The target was the DUF427 domain-containing protein.

Target sequence: MNTRRIEPQPGQESVWDYPRPPRLEDSPKHLQIVFNGVTLADTHRAKRVLETSHPPVYYIPPEDIQMEYLVVVTANQGSFCEWKGRAIYYSVVVGEKQAVNAAWSYPNPTPTFAGIKDYLAFYAHLMDACYVDGEQVQPQPGNFYGGWITQDIVGPFKGGAGTWGW

Starting minibinder sequence: QKSPRERAADELAYLIRRFRRYSRTDGGVEEARRYTRELRAALQSQGINADLMDADEADRVSQELLARLRR

All structures and binding outcomes described here were predicted by computation, and none was measured in an experiment.

The first variant combined Phe19→Arg and Val29→Arg, and it ranked lower than the starting design. Phe19 in the binder's first helix and Val29 in its second had both rested against the target's Phe80. With the arginines present, the model found no reliable bound arrangement. Long, charged side chains were probably poor substitutes for nonpolar ones around an aromatic ring. The starting design remained the running best.

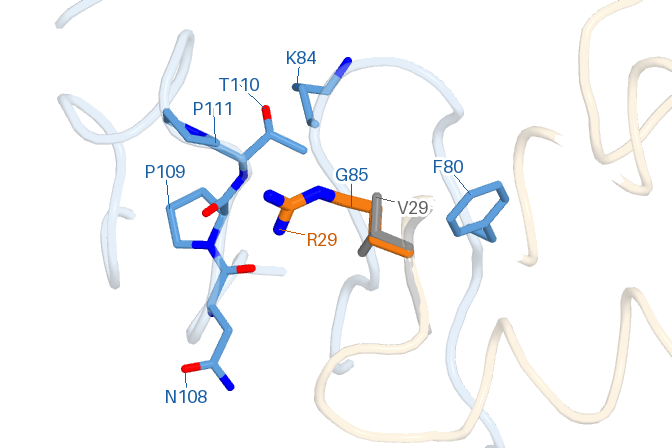
Val29→Arg laid onto the earlier design's pose, with the old side chain gray, the new one orange and target residues, including Phe80 and Gly85, blue. Here and below, any dashes link polar atoms that lie close in one sampled model; the text goes by what most predictions agree on, which may be fewer bonds.

Asp56→Asn and Glu57→Asp, both in the third helix, gave a better predicted binder, which became the running best. Asn56 stayed against the target's Phe144 and added a hydrogen bond to Tyr145. Asp57, though shorter, preserved the glutamate's salt bridge to target Lys158, its packing against Trp164 and its hydrogen bond to the Gly165 backbone. Elsewhere, binder Arg24 gained a hydrogen bond to target Gln77, the binder's Leu52 backbone gained one to target Arg20, and binder Thr36 settled against target Glu82, while binder Asp26 lost its bond to target Asn108. The benefit could not be assigned to either mutation alone.

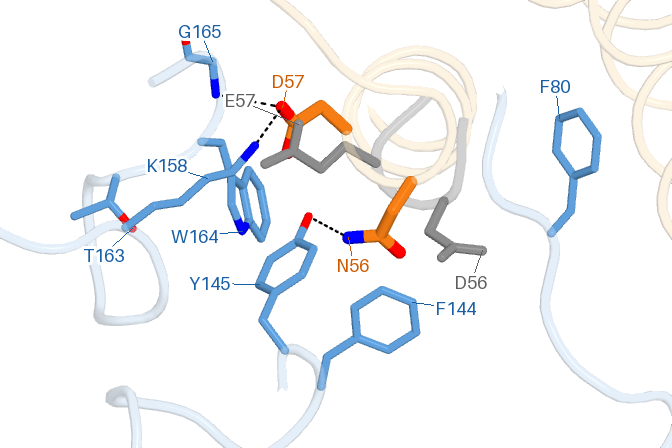
Asp56→Asn and Glu57→Asp beside target Phe144, Tyr145, Lys158 and Trp164.

With Arg40→Lys, predicted binding was much weaker, and the mutation was dropped. Arg40, in the second helix, had formed a salt bridge with the target's Glu82. Lysine kept the positive charge, yet the binder could no longer be placed with confidence. This suggested that the site needed arginine's longer reach or its flat guanidinium group, which can engage both oxygens of a carboxylate.

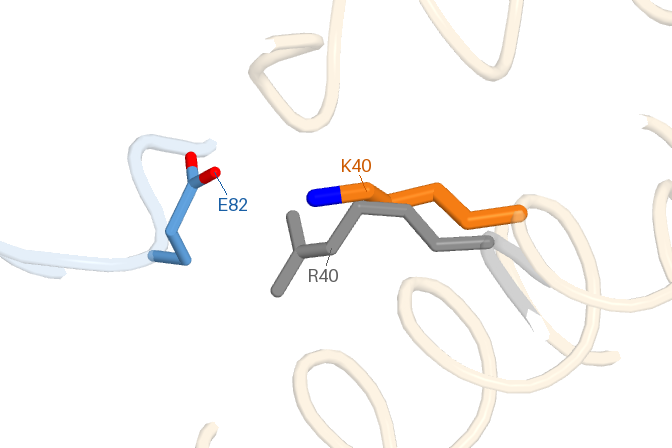
Arg40→Lys beside target Glu82.

The first-helix pair Phe19→Met and Arg24→Met was predicted to be deleterious and was not kept. In the running best, Phe19 lay against target Phe80 and Arg24 hydrogen-bonded to target Gln77, whereas the variant had no dependable pose. Methionine offers neither an aromatic face nor a side-chain hydrogen-bond donor, so either loss may have mattered.

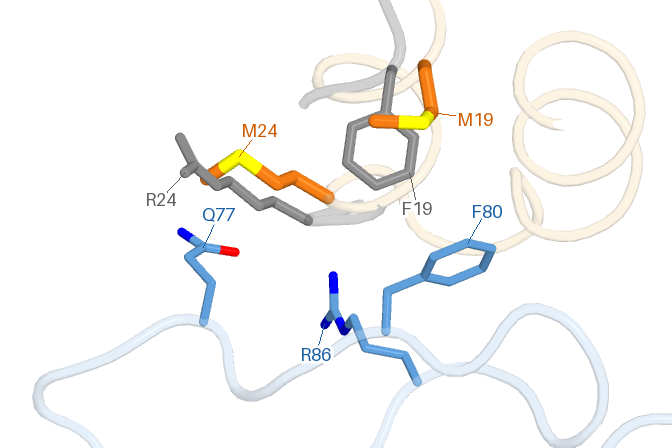
Phe19→Met and Arg24→Met with target Gln77, Phe80 and Arg86.

A variant carrying Asp54→Asn and Asp57→Asn ranked far lower than the running best. Asp54, in the loop before the third helix, had hydrogen-bonded to target Tyr145, and both aspartates had formed salt bridges with target Lys158. The amides were similar in size but uncharged, and no convincing complex emerged. Leaving that lysine without its acidic partners was the likely cause.

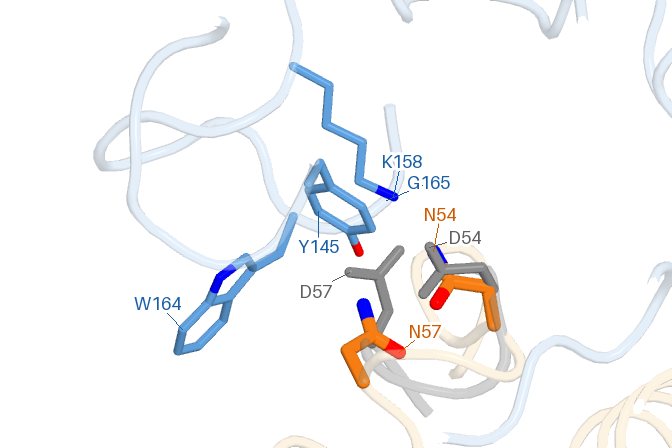
Asp54→Asn and Asp57→Asn overlaid on the earlier pose, near target Tyr145, Lys158 and Trp164.

Asp57→Glu together with Val61→Thr made the design more likely to bind, by the model, and both were carried forward. The restored glutamate made the same contacts with target Lys158, Trp164 and Gly165. One turn along the third helix, Val61 had only grazed target Trp164, whereas Thr61 hydrogen-bonded to it. Binder Asp26 also regained its bond to target Asn108, and binder Asn56 lost its bond to target Tyr145. A hydroxyl on a valine-sized side chain plausibly helped, although its effect was not separated from that of the longer acid.

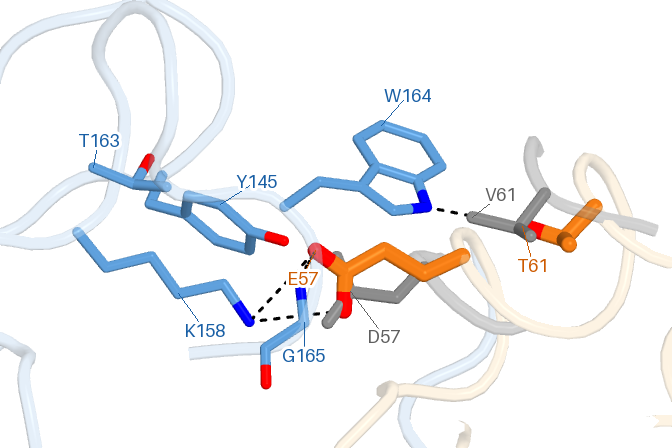
Asp57→Glu and Val61→Thr with target Lys158, Trp164 and Gly165.

Glu30→Asn, in the second helix, produced a much poorer predicted binder and was discarded. Glu30 had made only glancing contact with the target's Thr110, yet the variant's placement became uncertain. The contacts did not explain so large an effect. The lost charge or asparagine's low helix propensity may have contributed.

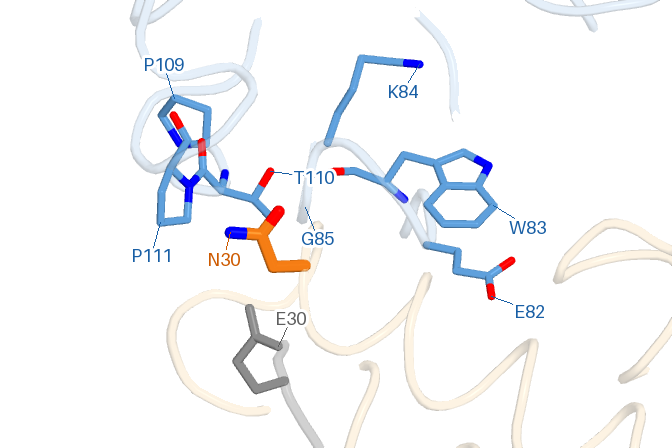
Glu30→Asn superimposed on the earlier pose, near target Trp83, Lys84 and Thr110.

Val29→Asn was predicted to be strongly deleterious. In the running best, this second-helix valine nestled against the target's Phe80 and Gly85, and with asparagine the model settled on no trustworthy pose. Burying an amide there probably cost it hydrogen bonds to water with little in return. Like the earlier variant containing Arg29, this pointed to a need for a nonpolar side chain.

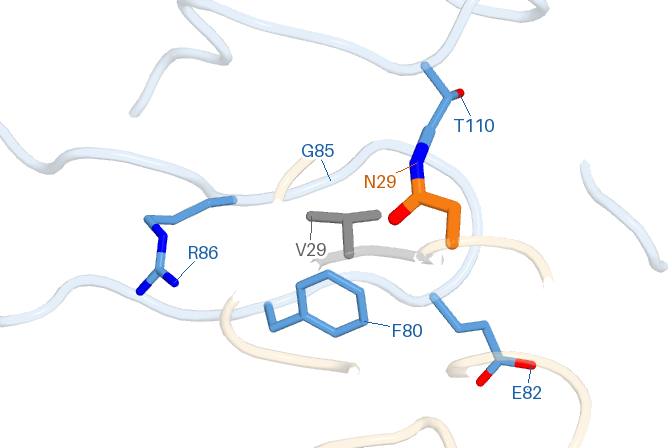
Val29→Asn beside target Phe80 and Gly85.

Predicted binding was weaker with Thr25→Ser and Thr36→Val, so both threonines stayed. Thr25, in the loop after the first helix, had brushed target Arg86, while Ser25 made no lasting contact. Thr36 in the second helix had packed against target Glu82, which Val36 scarcely reached. The hydrogen bond from binder Asp26 to target Asn108 also disappeared. Threonine's hydroxyl may have suited the charged neighbour better than a methyl group, but the loop mutation could equally have been responsible.

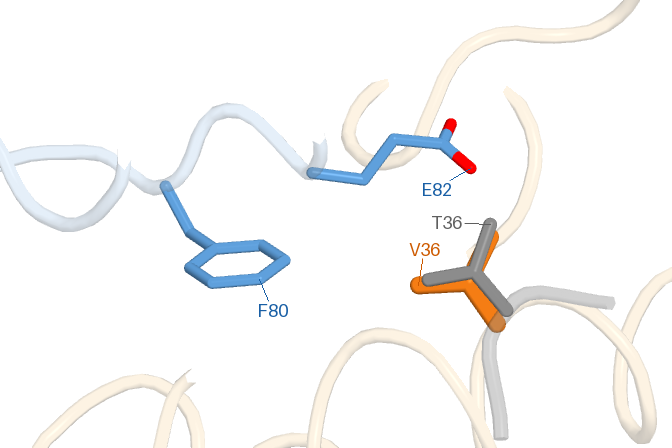
Thr36→Val with target Phe80 and Glu82.

Pairing Arg33→Met with Asn56→Leu left the design far less likely to bind, by the model. Arg33, in the second helix, had lain against target Glu82 and hydrogen-bonded to its backbone, while Asn56 only skimmed target Phe144 and Trp164. The variant gave no reliable complex. Methionine's inability to replace that hydrogen bond offered the simpler explanation, although leucine could not be cleared.

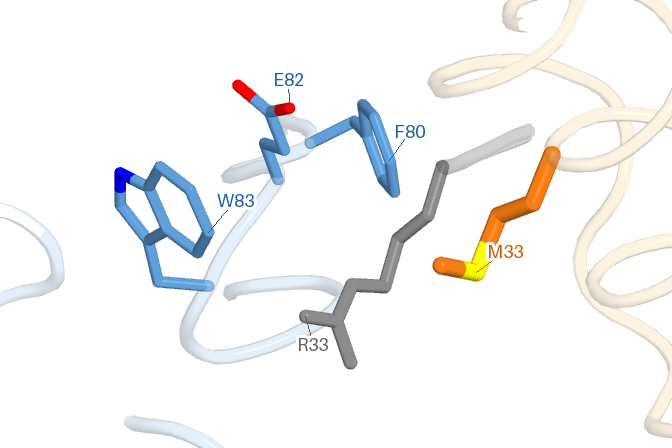
Arg33→Met laid onto the earlier pose, with target Phe80, Glu82 and Trp83.

On its own, Glu57→Asn ranked far lower than the running best. The glutamate had tied the third helix to the target's Lys158, Trp164 and Gly165 backbone, and its replacement left the binding mode unresolved. Aspartate, about the size of asparagine, had maintained all those contacts earlier, so the missing charge seemed more important than the shorter reach.

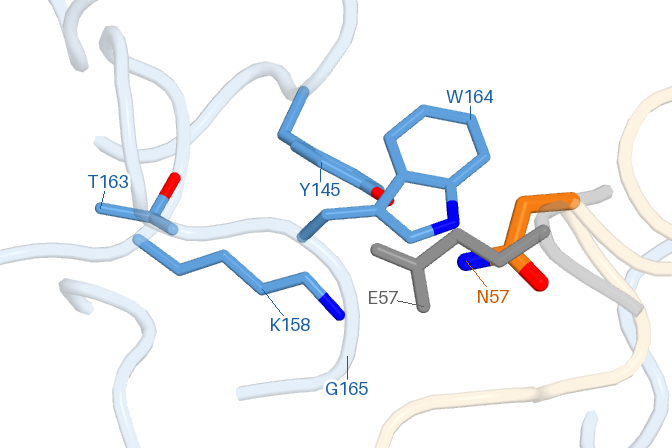
Glu57→Asn overlaid on the earlier pose, beside target Lys158, Trp164 and Gly165.

After Gly27→Glu, predicted binding was stronger, and this variant became the running best. Position 27 lay near the start of the second helix, and neither residue made steady contact with the target, so the interface offered no direct explanation. Glutamate favors helices more than glycine does and complements the partial positive charge at a helix's amino end. It may therefore have steadied the helix carrying binder Val29, Arg33 and Arg40.

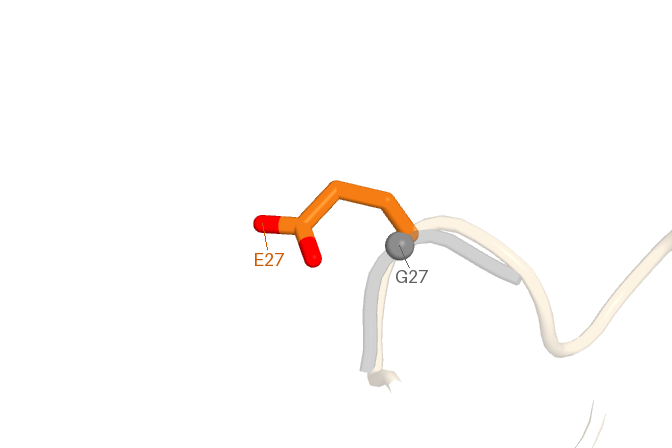
Gly27→Glu, with no target residue close enough to be drawn.

Arg33→Met and Ala55→Ser together made a much poorer predicted binder, and neither was retained. Arg33 had hydrogen-bonded to the target's Glu82 backbone and leaned on both Glu82 and Trp83. Ala55, in the third helix, had sat against target Phe80. No credible pose remained. The arginine's bond was again unavailable, and serine added polarity beside an aromatic ring, so both mutations could have done harm.

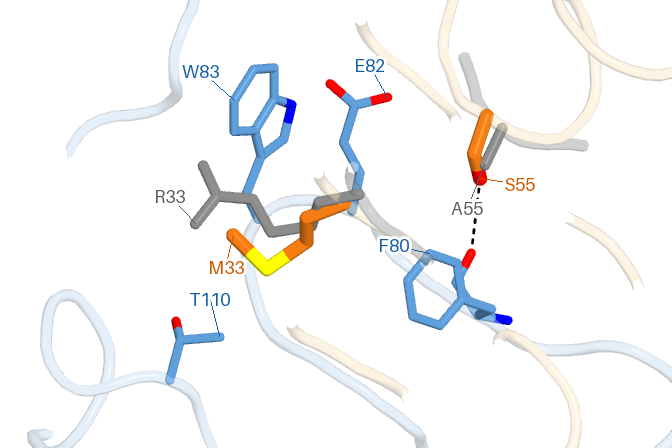
Arg33→Met and Ala55→Ser with target Phe80, Glu82 and Trp83.

The combination of Asn56→Ile and Glu57→Tyr was predicted to be highly deleterious. Asn56 had touched target Phe144 and Trp164 only lightly, but Glu57 had supplied a salt bridge to target Lys158 that tyrosine could not. The modelled complex was too uncertain to show new contacts. The outcome fitted a need for an acid at position 57, with isoleucine's share unknown.

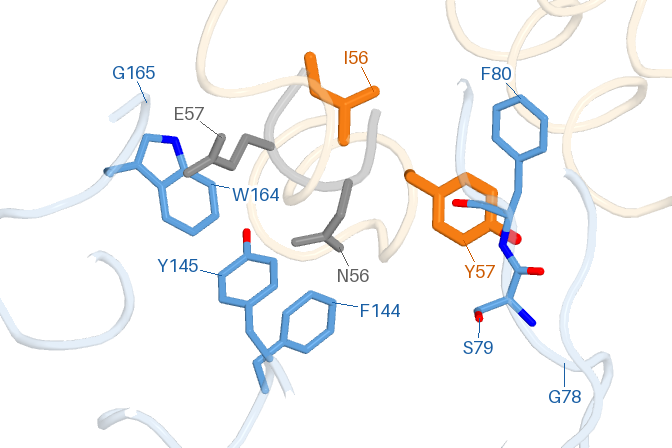
Asn56→Ile and Glu57→Tyr superimposed on the earlier pose, near target Phe144, Tyr145 and Trp164.

Leu52→Trp with Glu57→Tyr also ranked far lower, though here the contacts could be read. In the binder's loop, Leu52 had packed against target Trp166, and Trp52 spread across Trp164 and Gly165 as well. Tyr57 still lay against target Trp164 but lost the Lys158 salt bridge and the Gly165 hydrogen bond. Binder Asp54 lost its own bridge to that lysine, and target Trp164 lost both the packing of binder Arg60 and the hydrogen bond with binder Thr61. Broader aromatic contact apparently did not compensate for the disrupted polar network.

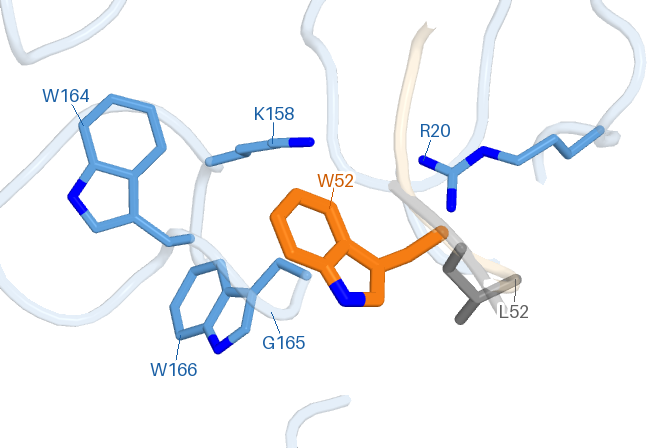
Leu52→Trp beside target Trp164, Gly165 and Trp166.

Predicted binding was much weaker for the variant with Ala32→Val and Asn56→Ser. Ala32, in the second helix, had fitted against target Phe80, while Asn56 was only marginally in contact with target Phe144 and Trp164. The model could not dock this variant with any certainty. Branched valine may have crowded a space suited to a methyl group, but the serine was never tested alone.

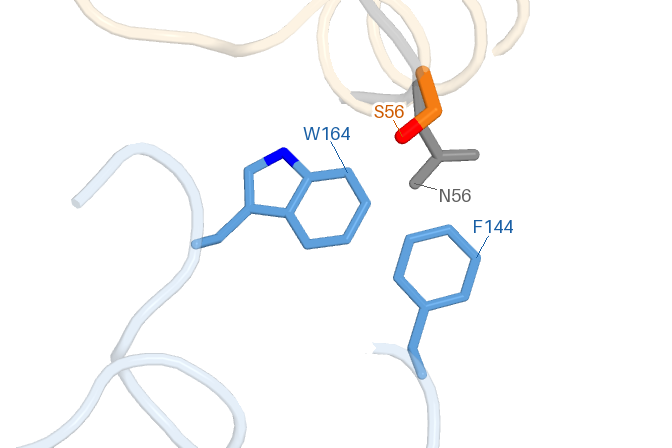
Asn56→Ser laid onto the earlier pose, with target Phe144 and Trp164.

Arg33→Trp with Glu57→Asp was far less likely to bind, by the model, and left the running best unchanged. The original residues had held target Glu82 and Trp83 on one side and Lys158, Trp164 and Gly165 on the other, and no well-defined pose survived their replacement. Aspartate had been tolerated at position 57 in an earlier background, so suspicion fell mainly on the tryptophan, whose rigid ring probably could not reproduce arginine's reach to the target backbone.

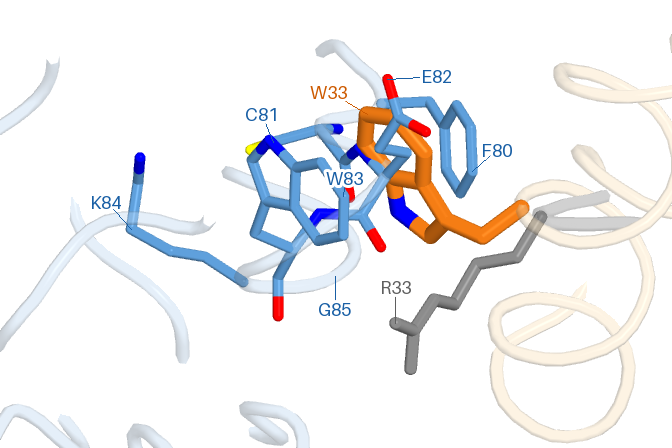
Arg33→Trp overlaid on the earlier pose, near target Phe80, Glu82 and Trp83.

The best design overall was the one that added Gly27→Glu to the retained Asn56 and Thr61, with position 57 back at its original glutamate. It ranked far higher than the starting design, and its interface was predicted with confidence.

Final minibinder sequence: QKSPRERAADELAYLIRRFRRYSRTDEGVEEARRYTRELRAALQSQGINADLMDANEADRTSQELLARLRR

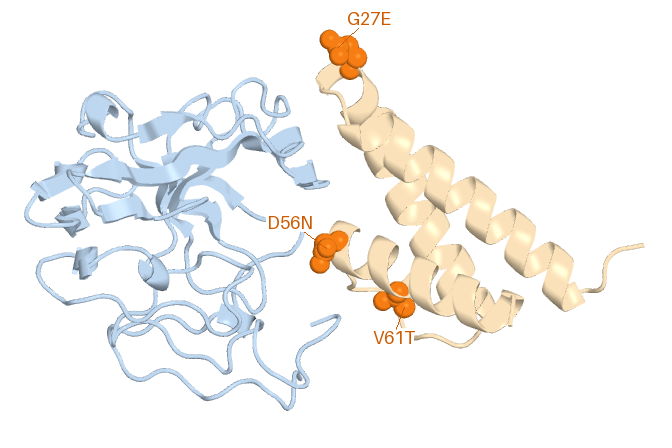
The whole final complex, with the target pale blue, the binder pale orange and the side chains that differ from the start as orange spheres.

The predictions favored a binder that surrounded the target's Phe80 with nonpolar side chains: aromatic Phe19, compact Val29, and small Ala32 and Ala55. At target Glu82 they favored Arg33 for its backbone hydrogen bond and Arg40 for its salt bridge, with Thr36 packed between them. At target Lys158 they favored acids at binder positions 54 and 57, which also hydrogen-bonded to target Tyr145 and the Gly165 backbone, respectively. The best design covered the target's Trp166 with Leu52 and its Trp164 with Glu57, Arg60 and the hydrogen-bonding Thr61, while binder Asp26 held target Asn108. Away from the contacts, glutamate was preferred to glycine at binder position 27.

The clearest things to avoid, by the model, were a polar residue at binder position 29, lysine at 40, an uncharged residue at 57 and, despite the slight contact there, asparagine at 30. Every variant that replaced binder Phe19, Ala32, Arg33, Asp54, Ala55 or Asn56 also ranked lower, but each carried a second mutation, so the case for preserving those residues was less direct.